# Mutating a nanobody against a cyanobacterial thioredoxin family protein

Target, a thioredoxin family protein from Cyanophyceae: MTGRSQRRRTFLMASGGLASFLVGMGSLQQSRAAEMGKRMPEFAGIDTWLNSEPLTMKGLRGQVVGVQFWTFGCINCQRTLPHITSLYDTYADQGFVLVGVHTPEFPHERDLGNIEKAMQKWQIRYPVAVDNQFRTWRAYNNRYWPHLFLADRSGILRFDHIGEGRYGDIQRAVELLLQLNSAPQG

Starting binder, a 120-residue nanobody: EVQLVESGGGLVQPGGSLRLSCTTSTSEKIDINNGWYRQAPGKQRELVASILLSGLTFYADSMKGRFTISRDNARNTVFLEMNNLTTEDTAVYYCNARLQTDSYPADEYWGQGTQVTVSS

Computed backbone of the complex, before any changes:
Amino acid sequence: MTGRSQRRRTFLMASGGLASFLVGMGSLQQSRAAEMGKRMPEFAGIDTWLNSEPLTMKGLRGQVVGVQFWTFGCINCQRTLPHITSLYDTYADQGFVLVGVHTPEFPHERDLGNIEKAMQKWQIRYPVAVDNQFRTWRAYNNRYWPHLFLADRSGILRFDHIGEGRYGDIQRAVELLLQLNSAPQG
Amino acid sequence: EVQLVESGGGLVQPGGSLRLSCTTSTSEKIDINNGWYRQAPGKQRELVASILLSGLTFYADSMKGRFTISRDNARNTVFLEMNNLTTEDTAVYYCNARLQTDSYPADEYWGQGTQVTVSS
């Protein structure tokens, strides 16, 4: 690695606040993504939705839900997009919902016209939540682009993946989650 | 090692044109997003134009229609064609590159800058 920024490979040793104290049993840990085995957080503070009406995780119960944090300028996101769009196109009719949470890295990535231009280029048909104020990013305690979270039909986080790759594993996870409790709840 | 070398700046009269270029030197073929930024004295650095790995381009509102970003992928060279220049375009112009890594985030590099001065 040559001339690279210090941020490229260093994990953060950030600890939680009073929640860590209340656990009391050695929970002075770094920041974490949404917790595996817990209900995925809601889409917080989203005023603008593209390709759909506003959605909630609660309203999506009965569906397998993917939440992908991205920004259109991110190289790793750009390389991931063909795979993620194919995943959605393949499984959408089977009870899979994908929501792209667009959280900007740079000021020009806040612009709706620019986001729409990128969505057209990549043929993104799934819903996109515009997270210009980082409210959903912070609700998920997310720290990376791209980052995919997969919830089962009860809204419980079962799989996540940071960065590019593992597309076969992601597809298998979606297929497994779709097979579990395949009928929507009433 | 990655180095960015800008060229093409200089003194130009209002209404004139300049073409900036920036070559990214690297030992291997690599996926690159490029951008041009500028900074006038006493002002913050601002985006002028960007070109993504996919070839998709974006411009700051004040530059649209006057400036064009393009890239020669074979030579790792990005260009900024600047037309109909005004004194308000006087600034140091910086080339930016973000390069693919094995994971993330992409590494970011900046050139040393090239002065553009629009004056009669």

The binder sat on target loops around Phe72, Gly73 and Phe106, and on helices carrying Gln78, Arg79 and Lys117. Its CDR1 loop supplied polar contacts, CDR2 much of the packing, and CDR3 a mixture. Numbering is sequential along each chain.

All structures and outcomes here were computed, and none was measured. Each variant was built from, and compared with, the best design so far, called the incumbent.

## Leu52Trp

The binder's Leu52, in CDR2, rested against target Phe72, Gly73 and Gln78. The prediction was that Leu52Trp greatly weakened binding. No reliable pose emerged, perhaps because the indole ring was too bulky to fit so near the target backbone.

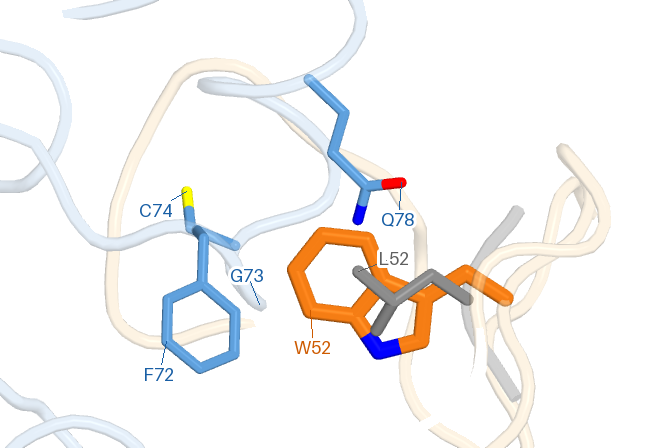
Leu52Trp laid onto the earlier pose by target Phe72, Gly73 and Gln78, with the old side chain gray, the new one orange and target residues blue. In every panel, a dashed line is a polar contact in that particular model; the text goes by what most predictions agree on, which may be fewer bonds.

## Ile32Phe and Asn33Ser

In CDR1, Ile32 grazed target Ile75. Asn33 lay against that same residue and hydrogen-bonded to target Gln78 and the Gly73 backbone. Predicted engagement was reduced. The binder docked differently, with Ser33 bonding to target Arg172 and Phe32 making no lasting contact. Serine may have been too short to replace the amide, though the mutations were not separated.

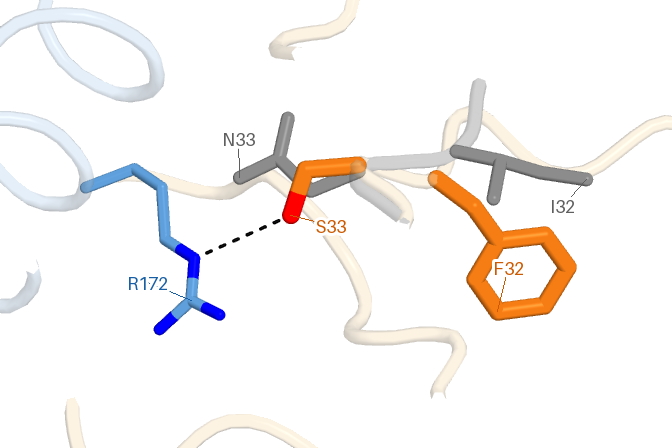
Ile32Phe and Asn33Ser near target Arg172, with the old binder laid onto the new pose.

## Leu56Phe and Tyr104Ser

Leu56, in CDR2, lay along target Lys117, Ala118 and Lys121, while Tyr104, in CDR3, met target Tyr144. Modelled binding was judged far worse, with no dependable pose. Crowding the helix or losing the aromatic contact could each have been responsible.

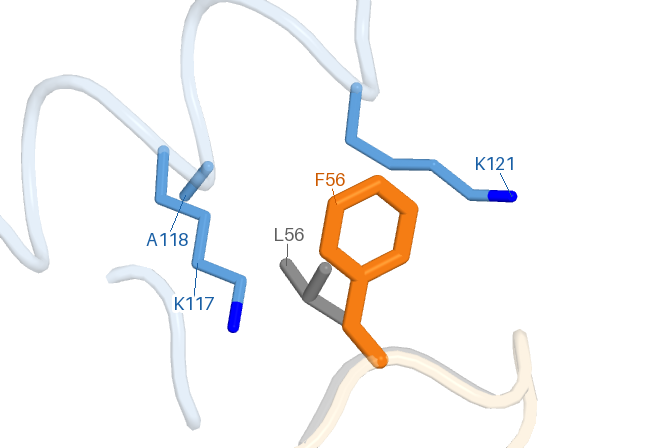
Leu56Phe laid onto the earlier pose by target Lys117, Ala118 and Lys121.

## Phe58Leu and Tyr109Asn

Phe58, in CDR2, nestled among target Phe72, His108, Asn114 and Lys117. Tyr109, in CDR3, had no consistent partner. Predicted binding deteriorated sharply, and the binder could not be placed reliably. Losing the well-surrounded ring at 58 was the likelier cause, but this pair could not establish that.

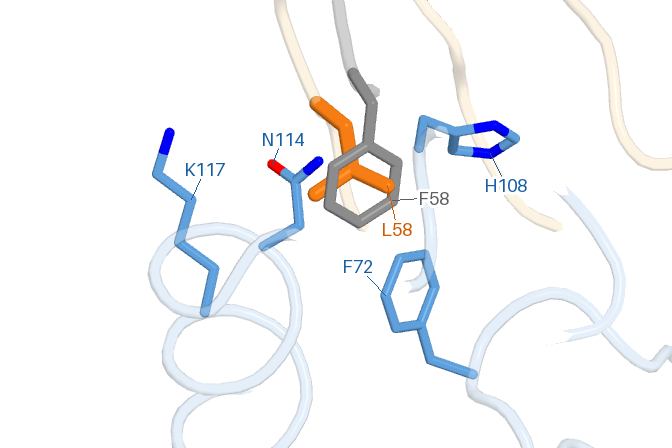
Phe58Leu with target Phe72, His108, Asn114 and Lys117.

## Asn33Asp and Pro105Asp

Asn33 held its hydrogen bonds to target Gly73 and Gln78, and Pro105, in CDR3, brushed target Arg9. Set against the incumbent, this variant was a much weaker predicted binder, without a settled pose. Aspartate lacks the amide's hydrogen-bond donor, and removing proline may also have loosened CDR3.

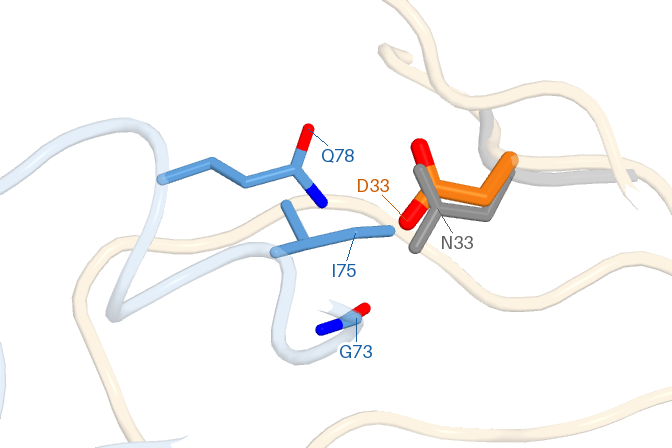
Asn33Asp laid onto the earlier pose by target Gly73, Ile75 and Gln78.

## Arg98Leu and Asp107Tyr

In CDR3, Arg98 leaned on target Phe106, and Asp107 formed a salt bridge with target Arg9. The pair was expected to weaken binding. Leu98 still met Phe106, but Tyr107 only skimmed target Arg7. The lost salt bridge may have mattered in this pose, although neither mutation was tested alone.

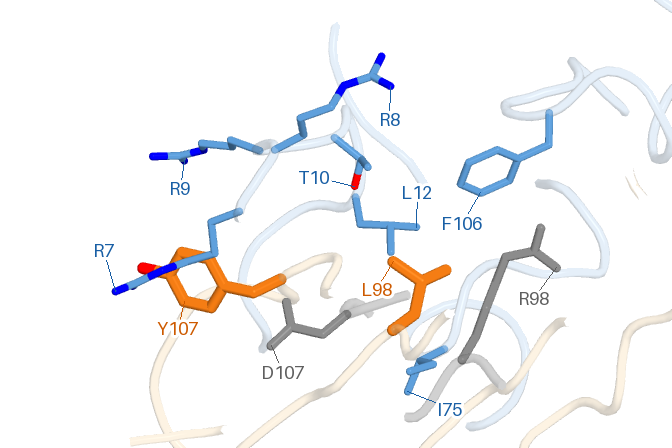
Arg98Leu and Asp107Tyr with target Arg7, Arg9 and Phe106.

## Phe58Leu

This variant changed only Phe58, the ring beside target Phe72, His108, Asn114 and Lys117. Computed engagement was greatly reduced, and no credible pose remained. This mutation was therefore enough to explain the earlier pair's result, probably because leucine cannot match a broad aromatic face.

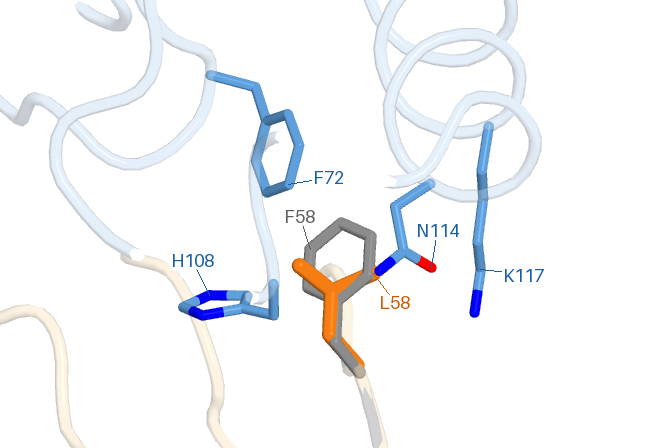
Phe58Leu laid onto the earlier pose by target Phe72, His108, Asn114 and Lys117.

## Ile32Met

The binder's Ile32 made only glancing contact with target Ile75. With methionine there, predicted binding was judged better, and Ile32Met entered the incumbent. Met32 touched Ile75 just as lightly, so its contacts did not explain the gain.

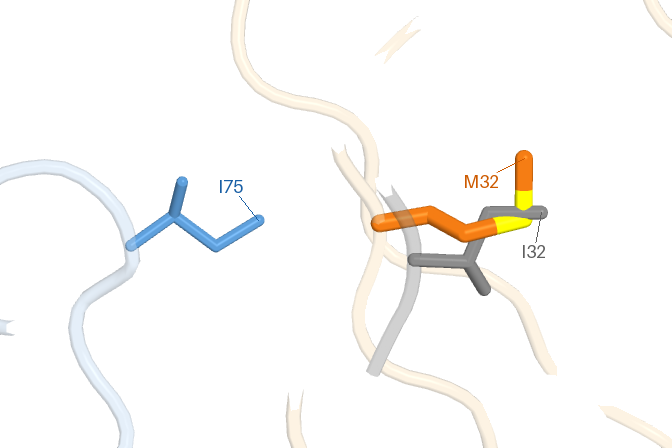
Ile32Met beside target Ile75.

## Leu52Ser and Tyr109Phe

Leu52 covered target Phe72, Gly73 and Gln78, whereas Tyr109 had no regular contact. Modelled binding deteriorated severely, leaving no trustworthy pose. Serine probably left the patch unfilled. Together with the tryptophan result, this suggested a need for a medium-sized hydrophobic residue, though Tyr109Phe may have contributed.

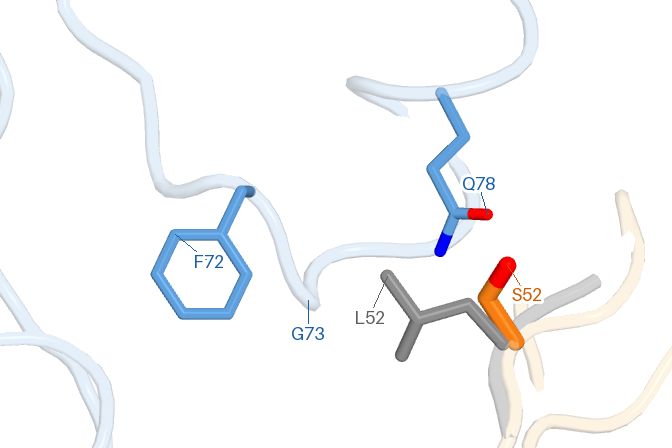
Leu52Ser laid onto the earlier pose by target Phe72, Gly73 and Gln78.

## Gln100Lys

In the incumbent, Gln100 of CDR3 lay against target Ile75, Asn76 and Arg79. The Gln100Lys variant was a weaker predicted binder. Lys100 kept the Ile75 contact but brought a positive charge close to Arg79, making repulsion a likely cause. Binder Thr101 gained a backbone hydrogen bond to target Asn76, but bonds from Leu53 and Ser54 to target Gln78, and from Tyr104 to target Glu105, disappeared.

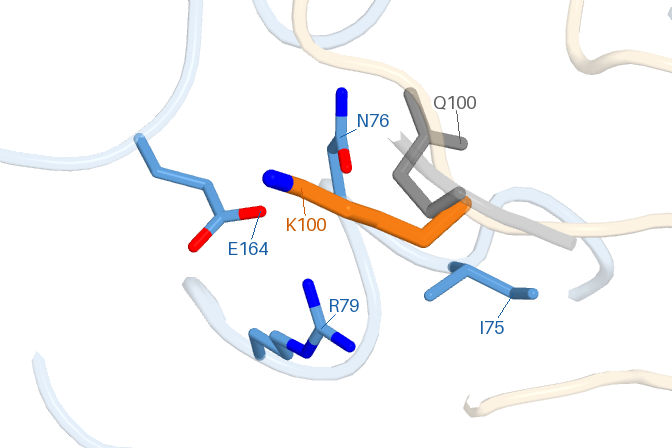
Gln100Lys with target Ile75, Asn76, Arg79 and Glu164.

## Leu56Val and Phe58Tyr

Leu56 spanned target Lys117, Ala118 and Lys121, and Phe58 now touched target Phe72, Asn114 and Lys117. These mutations were predicted to weaken binding greatly, and no convincing pose was found. Valine may have shortened the reach to the helix, or tyrosine's hydroxyl may have lacked room.

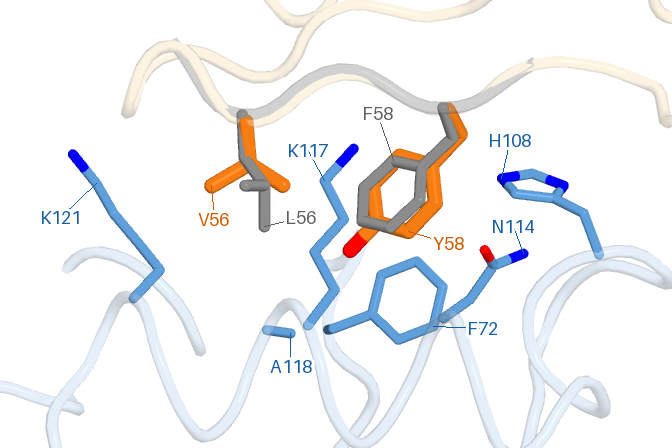
Leu56Val and Phe58Tyr laid onto the earlier pose by target Phe72, Lys117 and Lys121.

## Asn33Gln

The binder's Asn33 bridged target Gly73 and Gln78 while touching Ile75. With glutamine, computed engagement fell steeply and the pose became uncertain. The amide was retained but sat one carbon farther out, suggesting that length mattered as well as chemistry.

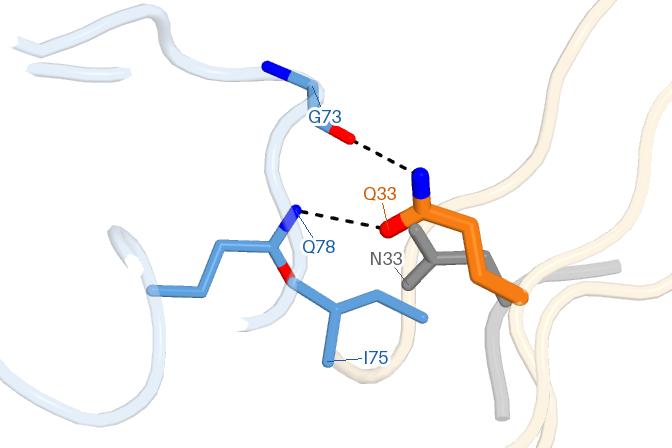
Asn33Gln with target Gly73, Ile75 and Gln78.

## Asn33Ser and Tyr109Trp

Asn33 again began in its network with target Gly73, Ile75 and Gln78, and Tyr109 without a stable partner. Predicted binding was judged worse. The binder adopted a different pose, with Ser33 touching and bonding to target Arg172, while Trp109 found no lasting contact. Both serine variants had relocated this way, suggesting that Asn33 anchored the original pose.

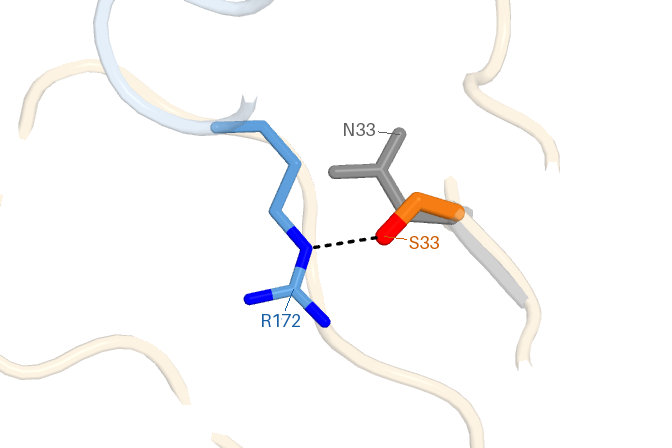
Asn33Ser near target Arg172, with the old binder laid onto the new pose.

## Arg98His and Glu108Asp

In CDR3, Arg98 rested on target Phe106, and Glu108 had no persistent contact. Modelled binding deteriorated. His98 kept the Phe106 contact and Asp108 stayed unengaged, but the pose shifted. Binder Phe58 gained target His108, while Tyr104 lost target Glu105 and Trp145. The cost could not be assigned to either mutation.

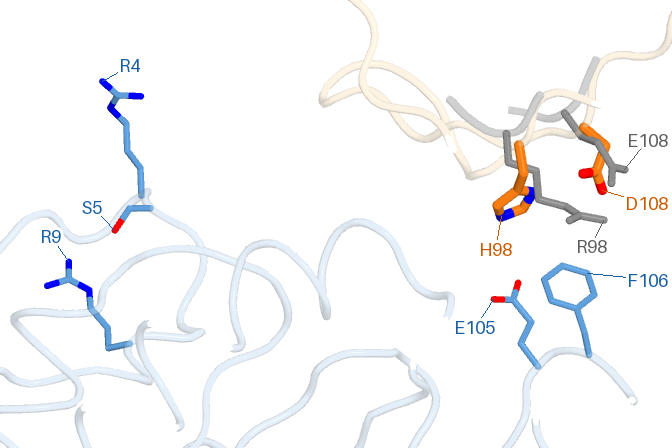
Arg98His and Glu108Asp with target Arg9, Glu105 and Phe106.

## Arg98Ile and Ser103Pro

Arg98 sat against target Phe106, while Ser103, also in CDR3, had no steady partner. This variant was a stronger predicted binder and became the incumbent. Ile98 stayed on Phe106, and Pro103 met target Tyr144 and Ile162. As the pose shifted, binder Ala106 reached target Phe106 and made a backbone hydrogen bond to Glu105. Binder Gln100 traded packing on target Ile75 for a bond to its backbone.

Proline may have stiffened the loop while adding hydrophobic contact, but neither mutation was isolated. Tyr104 again lost target Glu105 and Trp145, so that loss alone probably did not explain the preceding result.

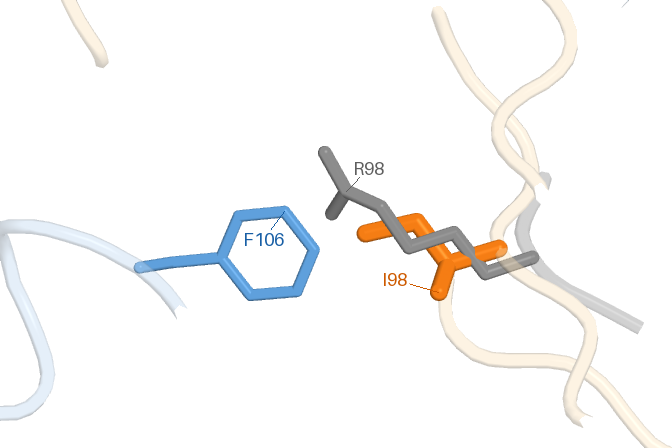
Arg98Ile beside target Phe106.

## Phe58Leu with the altered CDR3

In the new incumbent, Phe58 still contacted target Phe72, Asn114 and Lys117. Phe58Leu was predicted to weaken binding. This time the pose held, and Leu58 touched the same residues. The altered loops may have cushioned the change, but the ring still seemed to fill the space better.

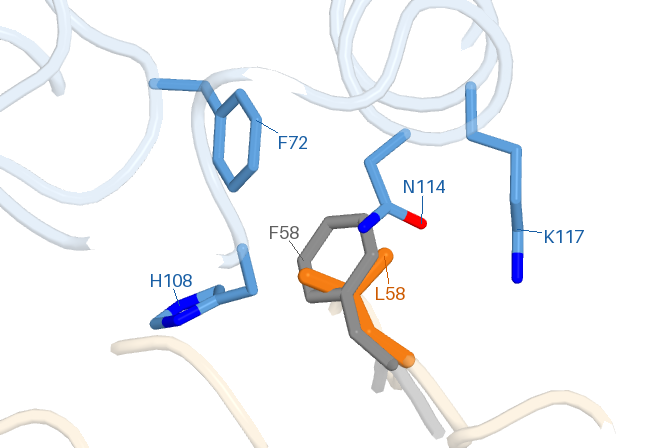
Phe58Leu among target Phe72, His108, Asn114 and Lys117.

## Ala106Thr and Asp107Tyr

In CDR3, Ala106 touched target Phe106 and bonded through its backbone to target Glu105. Asp107 by now only brushed target Ser5 and Arg7. Predicted engagement improved, and both mutations were kept. Thr106 hydrogen-bonded to Glu105, as suits a hydroxyl beside a carboxylate, while Tyr107 had no steady contact. Binder Gln100, Thr101 and Asp102 gained contacts with target Ile75, Asn76 and Glu164, respectively. Replacing Asp107 may have cost less with its salt bridge already gone, though credit could not be divided.

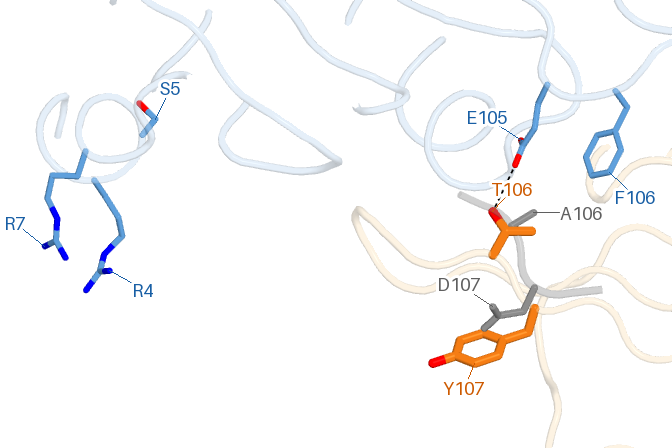
Ala106Thr and Asp107Tyr with target Ser5, Arg7, Glu105 and Phe106.

## The resulting design

The best design carried Ile32Met, Arg98Ile, Ser103Pro, Ala106Thr and Asp107Tyr. It had a confidently modelled interface and was predicted to bind far better than the start.

Final binder: EVQLVESGGGLVQPGGSLRLSCTTSTSEKIDMNNGWYRQAPGKQRELVASILLSGLTFYADSMKGRFTISRDNARNTVFLEMNNLTTEDTAVYYCNAILQTDPYPTYEYWGQGTQVTVSS

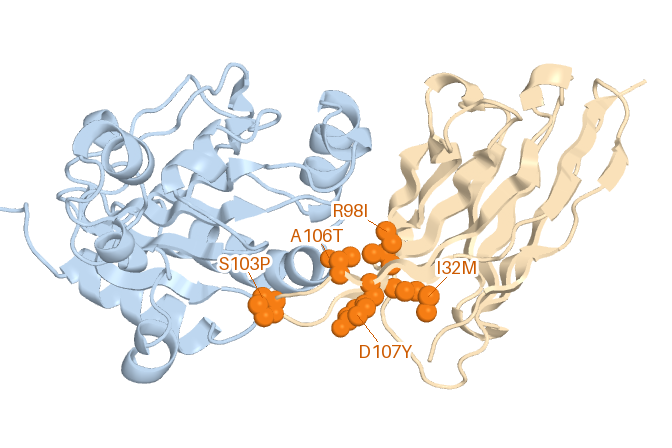
The whole final complex, with the target pale blue, the binder pale orange and the mutated side chains as orange spheres.

## What this target wants from a binder

The predictions favored keeping the binder's core: asparagine at 33 for target Gly73 and Gln78, leucine at 52 over target Phe72 and Gly73, and phenylalanine at 58 between target Phe72 and Lys117. Leucine at 56 also appeared to suit the target's Lys117 helix, although it was only changed in pairs.

Gains came from methionine at 32 and from paired CDR3 mutations. The favored loop offered isoleucine at 98 to target Phe106, proline at 103 to target Ile162, and threonine at 106 to target Glu105. The predictions argued against resizing the core side chains, even conservatively, and against a positive charge at binder position 100, next to target Arg79.